Scientist: What surface does this minibinder cover on its target, a DUF4440 domain-containing protein from the Terrabacteria group?

The target is MADTELLNELLAVERQGWDSLCDSTGADFYGALMTGDAVMVLANGMVLDRPGVVAALKDSPPWRTYEIRDPRLVDVGVHSKILVYTGVAYREAPAPAFTGLMSSVYLRAGGEWKLALYQQTQLTD

The starting binder is SLVEELMAVVERADDVNSRVLIALASFFRKATPAEKREGVAALKRRVPLLFRRLKERVELLRGGGFYFFIPDEDVELIQSA

Predicted complex (target, then binder):
Amino acid sequence: MADTELLNELLAVERQGWDSLCDSTGADFYGALMTGDAVMVLANGMVLDRPGVVAALKDSPPWRTYEIRDPRLVDVGVHSKILVYTGVAYREAPAPAFTGLMSSVYLRAGGEWKLALYQQTQLTD
Amino acid sequence: SLVEELMAVVERADDVNSRVLIALASFFRKATPAEKREGVAALKRRVPLLFRRLKERVELLRGGGFYFFIPDEDVELIQSA
């Protein structure tokens, strides 16, 4: 099986997540996507569990748009994949408001991909 | 009131944890300028030790978490109080 097909499958999930951060539906999306013990490790040093992510996203301002650059997979098992990419997020200014190296750990459970870890490493100039 | 909603979280906290920071960010996004001043005054008066810790950590909300942030002027309101 080609790794490209699996990469595109996980990218589709990742894009749904970014879309939800653009249209203010992120609390619902990540609340459903995250496993019960999942965490997000944010660029500012905060670590949020699933209830914390949901709470943070309820009032979070939306991104205007985003880019996903240079995606690749790290294979850690039959049911576990890590999607690694450069994420870029924009507000009103033409320059990015956020640029970071992103790691999303996906678990295959019950026929679905679920998010176990979401980690940001912010890139500074 | 928004101030009392904020204080309900903050007064139960042992330290400035993620719940406190999320509650503060939510408060500042909803509050009028008068409510912001009232909230900061309440923090300083009702939880002075936690408020000192908050002043040290509020920089995290200036834009680093990308899911939530508060404007520079709101960070400075807390830091200067």
């Amino acid at each position: 099986m080609a790794d490209t097909e699996l990469l595109n499958e996980l990218l589709a999930v990742e894009r749904q997540g970014w879309d939800s951060l653009c249209d203010s539906t992120g609390a619902d999306f990540y609340g459903a996507l995250m496993t019960g013990d999942a965490v997000m490790v944010l660029a500012n040093g905060m670590v949020l569990d699933r209830p914390g992510v949901v709470a943070a996203l309820k009032d979070s301002p939306p991104w205007r748009t985003y880019e996903i650059r240079d995606p690749r997979l790290v294979d850690v098992g039959v049911h576990s994949k890590i999607l690694v990419y450069t994420g870029v997020a924009y507000r009103e200014a033409p320059a990015p408001a956020f640029t970071g190296l992103m790691s999303s750990v996906y678990l295959r459970a019950g026929g679905e991909w679920k998010l176990a870890l979401y980690q940001q490493t912010q890139l500074t100039d | 009131s928004l101030v009392e909603e904020l204080m309900a979280v903050v007064e139960r906290a042992d330290d400035v944890n993620s719940r406190v920071l999320i509650a503060l960010a939510s408060f500042f996004r909803k509050a009028t300028p008068a409510e912001k001043r009232e909230g900061v005054a309440a923090l300083k008066r009702r939880v002075p030790l936690l408020f000192r810790r908050l002043k040290e950590r509020v920089e995290l909300l200036r834009g680093g978490g990308f899911y939530f942030f508060i404007p520079d002027e709101d960070v400075e309101l807390i830091q200067s109080a």

Colleague: It covers a hydrophobic patch of strands and helices, edged by polar and charged residues. Every structure and effect on binding here is computed, not measured. Positions refer to the binder, and named residues are the target's unless marked otherwise.

Scientist: Take G to E at position 64 and F to D at position 69. The glycine grazes Q122, and the phenylalanine lies against P61 and R91.

Colleague: Predicted binding is essentially unchanged, so the start remains the working design. The glutamate only skims R91 and A97, while the aspartate forms a salt bridge with R91, perhaps offsetting the lost ring.

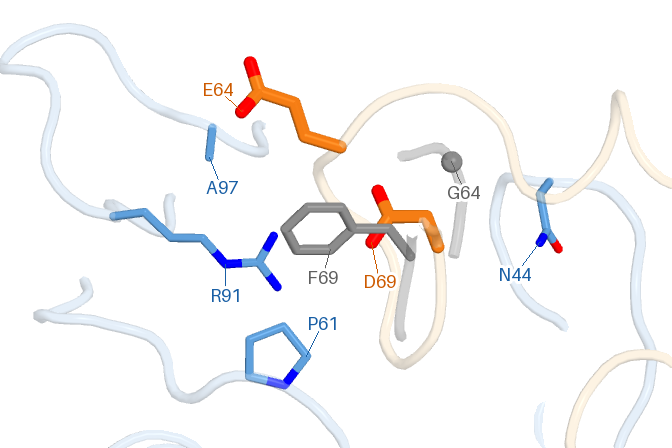
G to E at position 64 and F to D at position 69, old side chains gray and new orange, with target P61, R91 and A97 in blue. Throughout, dashed lines are the polar contacts of just the one model drawn; the text counts only contacts that most of the models share.

Scientist: What about I to M at position 22 and Y to Q at position 67? The isoleucine touches A55 and A56, the tyrosine L21, M40, L42 and L57.

Colleague: Predicted binding is reduced. This candidate cannot be placed reliably, so its contacts are unknown, though polar glutamine probably suits that hydrophobic patch poorly.

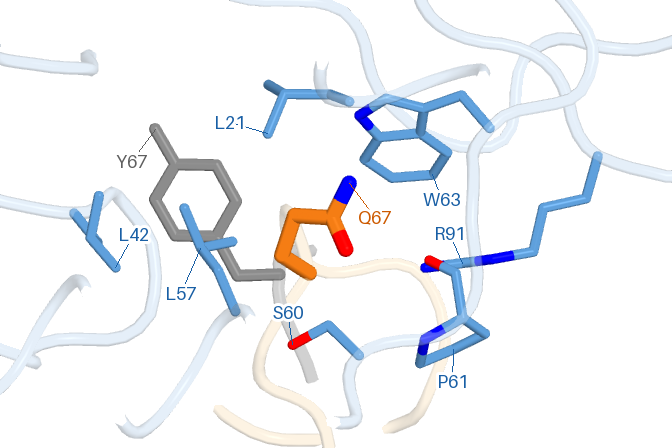
Y to Q at position 67, with target L21, L42 and L57.

Scientist: And F to G at position 66, with F to D at position 69 again? The ring at 66 contacts L21, W63, F98 and Q120.

Colleague: This is predicted to boost binding and becomes the working design. Both new residues make little contact, but the binder shifts, and its backbone at positions 63 and 65 hydrogen-bonds to N44 and Q120 respectively. Glycine may let the loop settle differently, though neither replacement is isolated.

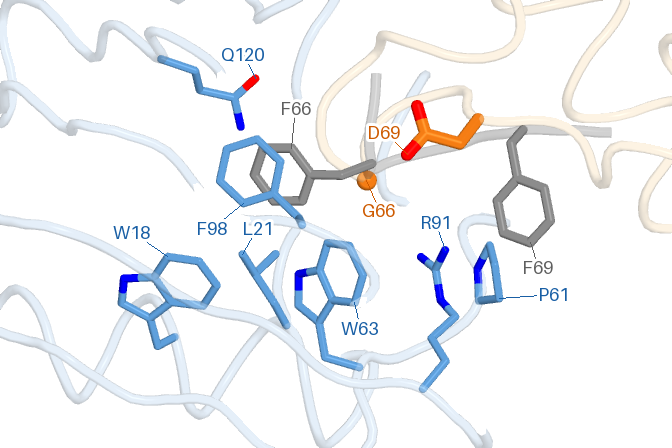
F to G at position 66 and F to D at position 69, with target W63, R91 and Q120.

Scientist: What of R to L at position 29 and G to W at position 66? The arginine meets S60 and P61, and the glycine brushes S60, W63 and R91.

Colleague: The pair is predicted to be deleterious. Leucine keeps only P61. Tryptophan reaches across the hydrophobic patch, yet position 65 loses its bond to Q120, suggesting that loop placement matters more than added bulk.

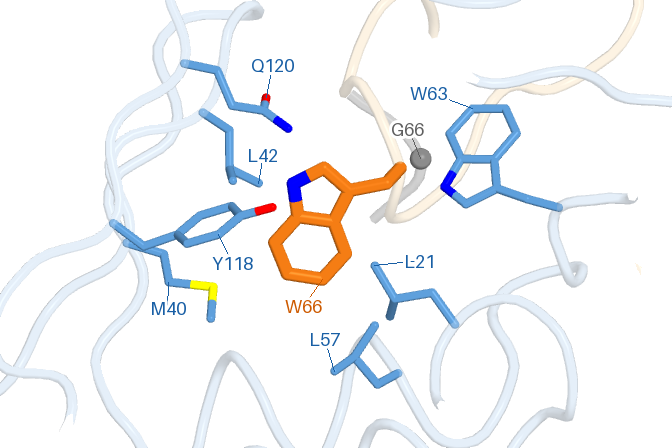
G to W at position 66, with target L21, M40 and Q120.

Scientist: Consider A to Q at position 25 and F to V at position 68. The alanine has no stable contact, while the phenylalanine touches L42, N44, M46 and L48.

Colleague: Predicted binding is greatly improved, and both replacements join the working design. Glutamine hydrogen-bonds to the A56 backbone and rests against D59 and S60. Valine keeps M46, and its backbone bonds to N44. Binder R57 and G63 gain bonds to N44 and Q122 respectively, although binder K30 loses its salt bridge with D59. Together, the replacements may seat helix and loop better for hydrogen bonding.

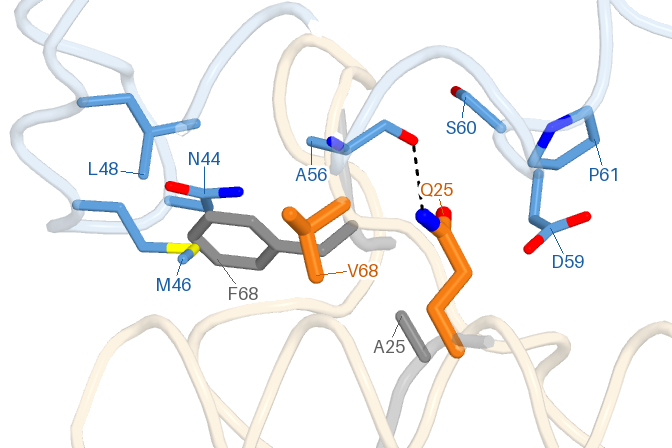
A to Q at position 25 and F to V at position 68, with target N44, M46 and A56.

Scientist: How about R to W at position 29 and V to I at position 68? The arginine now lies against D59 and P61, the valine against M46.

Colleague: That is predicted to diminish binding sharply. Tryptophan keeps only P61, isoleucine adds L48 and A56, and binder R57 loses its N44 bond. Removing positive charge beside acidic D59 may hurt, as may enlarging position 68.

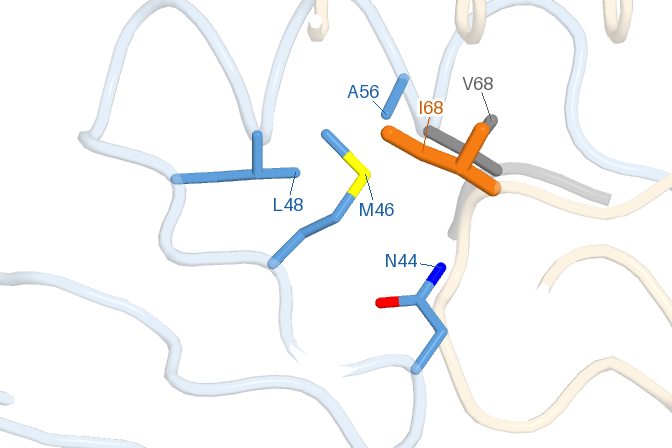
V to I at position 68, with target M46, L48 and A56.

Scientist: And S to Y at position 18 with G to Y at position 65? The serine skims M46, V47 and L48, and the glycine's backbone bonds to Q120.

Colleague: Predicted binding is greatly reduced. The tyrosine at 18 meets M46 and L48, while that at 65 keeps the Q120 bond and adds A43, N44, F98 and Q122. Binder R57 loses its N44 bond, but the contacts otherwise offer little explanation.

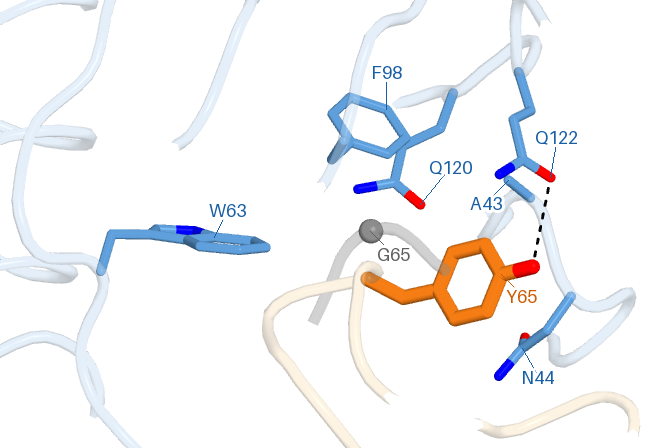
G to Y at position 65, with target N44, F98 and Q122.

Scientist: What about Y to F at position 67 and D to R at position 69? The tyrosine now touches L21, M40, L42, V53, L57 and Y118. The aspartate meets P61 and forms a salt bridge with R91.

Colleague: This candidate is predicted to be deleterious. Phenylalanine loses Y118. Arginine bonds to the P61 backbone but puts positive charge beside R91, probably turning attraction into repulsion.

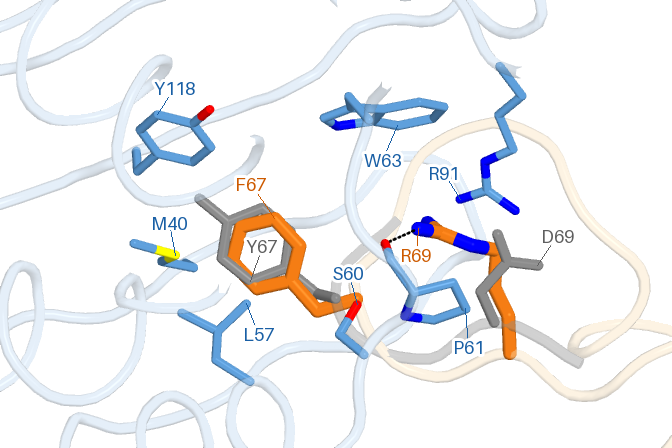
Y to F at position 67 and D to R at position 69, with target P61, R91 and Y118.

Scientist: From those same contacts, what follows Y to L at position 67 and D to A at position 69?

Colleague: Predicted binding is sharply reduced. Leucine misses V53 and Y118, and alanine cannot pair with R91. The smaller side chains likely give up both hydrophobic coverage and charge attraction.

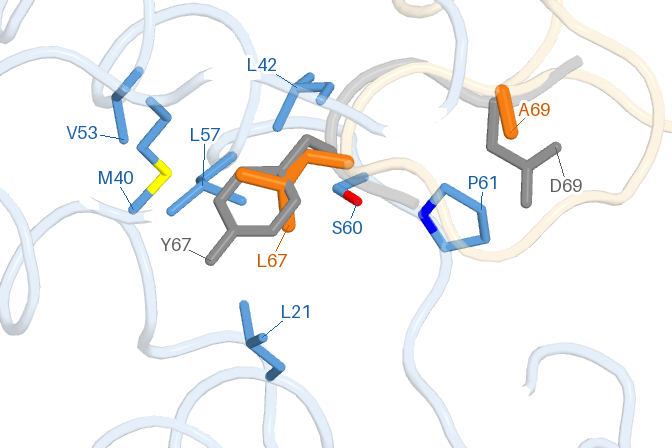
Y to L at position 67 and D to A at position 69, with target L42, V53 and P61.

Scientist: Take L to F at position 21 and L to N at position 60. The first leucine touches M46, and the second grazes N44.

Colleague: They are predicted to be strongly deleterious. Both new residues keep those contacts, so the cause is unclear. Binder R57 and Y67 lose their bonds to N44 and S60, which may reflect a disturbed fit.

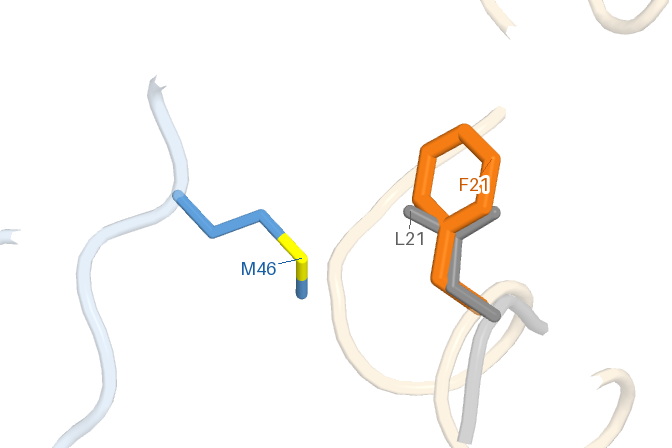
L to F at position 21, with target M46.

Scientist: What of G to A at position 65 and V to L at position 68? Their backbones bond to Q120 and N44 respectively.

Colleague: The pair is predicted to diminish binding greatly. Alanine keeps its bond and touches N44. Leucine adds L48 and A56 but loses its N44 bond, and binder R57 and G63 lose their bonds too. Even modest bulk may displace this loop.

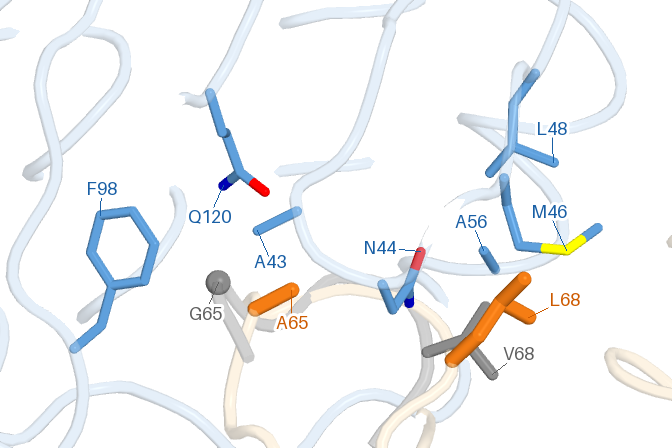
G to A at position 65 and V to L at position 68, with target N44, L48 and Q120.

Scientist: And Y to I at position 67, on the hydrophobic patch, with D to Y at position 69, the partner of R91?

Colleague: Predicted binding is reduced. Isoleucine falls short of V53 and Y118. Tyrosine lies against P61 and R91, which may only partly make up for the salt bridge.

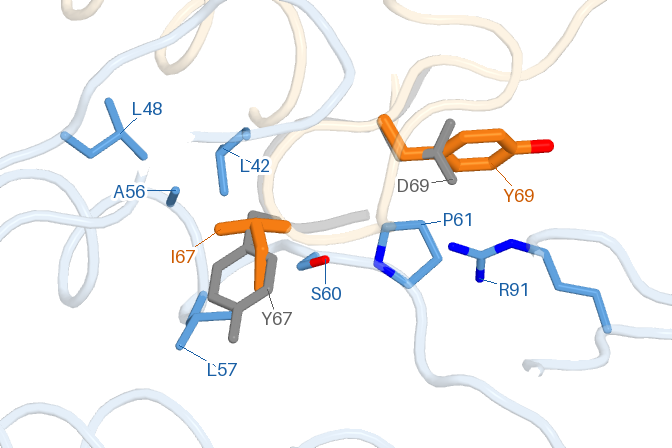
Y to I at position 67 and D to Y at position 69, with target L42, P61 and R91.

Scientist: How about R to Y at position 57 and G to N at position 65? The arginine bonds to the N44 backbone, the glycine to Q120.

Colleague: These are predicted to be deleterious. Tyrosine finds no lasting contact. Asparagine keeps Q120 and bonds to N44, but positions 63, 67 and 68 lose backbone bonds, probably outweighing that gain.

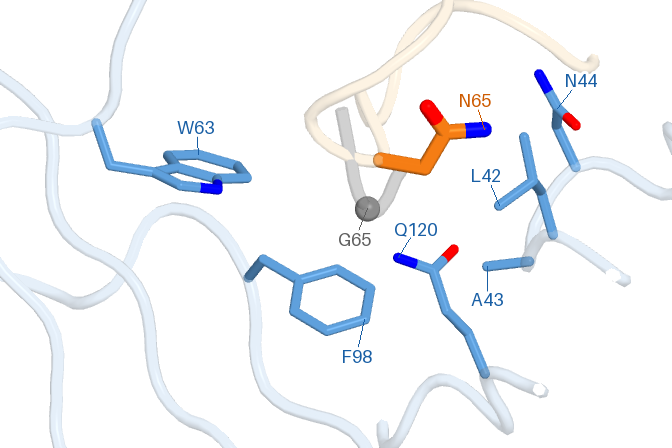
G to N at position 65, with target L42, N44 and Q120.

Scientist: Suppose R to Y at position 57 comes instead with R to I at position 29, where arginine touches D59 and P61?

Colleague: That is predicted to diminish binding. Tyrosine again loses the N44 bond, and isoleucine only brushes D59. Both sites seem to suit arginine's long reach and polar tip.

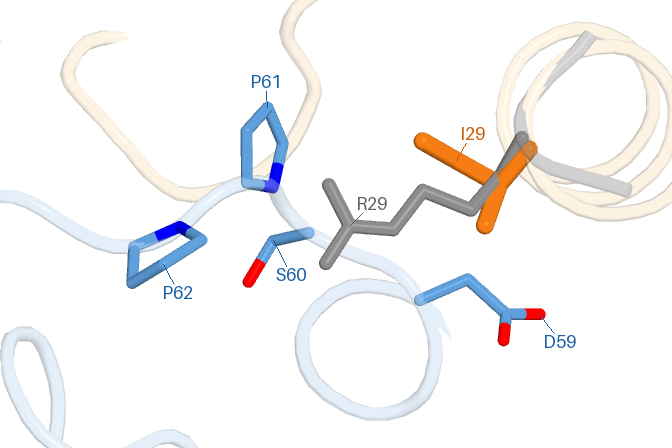
R to I at position 29, with target D59 and P61.

Scientist: What about Q to W at position 25 and L to N at position 60? The glutamine bonds to A56 and touches D59 and S60, while the leucine skims N44.

Colleague: Predicted binding is greatly reduced. Asparagine still skims N44, and tryptophan touches A56 without the bond. Binder I22 leaves A55 and A56, and binder S26 loses its D59 bond, suggesting a displaced helix. Both candidates with asparagine at 60 fare badly, so it may contribute.

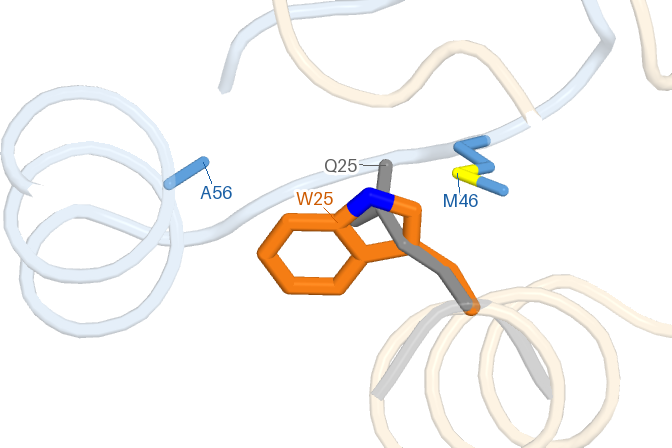
Q to W at position 25, with target M46 and A56 and the old binder overlaid on the new pose.

Scientist: And L to V at position 21, beside M46, with Y to H at position 67, on the hydrophobic patch?

Colleague: This is predicted to be strongly deleterious. Valine keeps M46, but histidine loses target L21, V53 and the backbone bond to S60. Its smaller, more polar ring probably matches the patch less well.

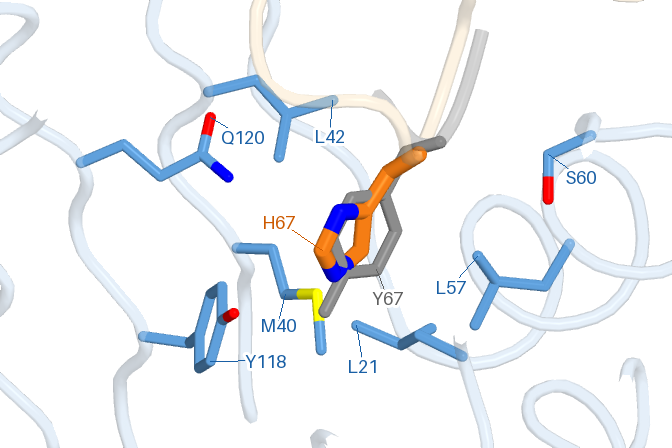
Y to H at position 67, with target L21, M40 and S60.

Scientist: Which design is best overall?

Colleague: The one with A to Q at position 25, F to G at position 66, F to V at position 68 and F to D at position 69. Its interface is modelled confidently, and predicted binding is greatly improved over the start.

Its sequence is SLVEELMAVVERADDVNSRVLIALQSFFRKATPAEKREGVAALKRRVPLLFRRLKERVELLRGGGGYVDIPDEDVELIQSA

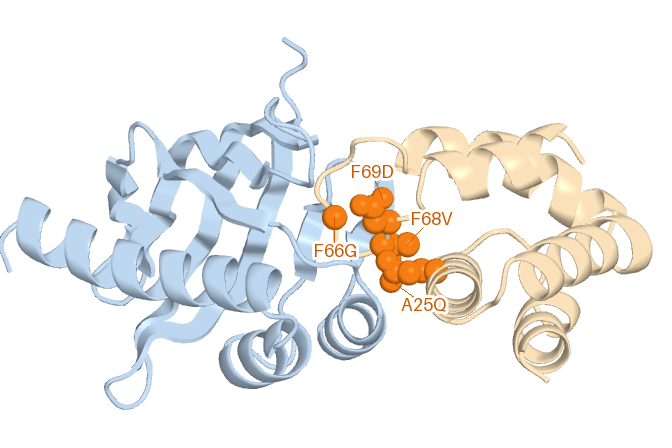
The final complex, target pale blue and binder pale orange, with side chains that differ from the start as orange spheres.

Scientist: So what does this target want from a binder?

Colleague: The replacements come in pairs, so individual preferences are inferred. In the loop, the predictions favor tyrosine at position 67 on the hydrophobic patch, aspartate at 69 facing R91, and glycines at 65 and 66 with valine at 68, leaving the backbone room to bond to N44, Q120 and Q122. On the helices, they favor leucine at 21 against M46, isoleucine at 22 and glutamine at 25 against A56, arginines at 29 and 57 reaching D59 and N44, and keeping leucine at 60. They disfavor extra bulk at 65, 66 and 68, a smaller side chain at 67, and positive charge beside R91.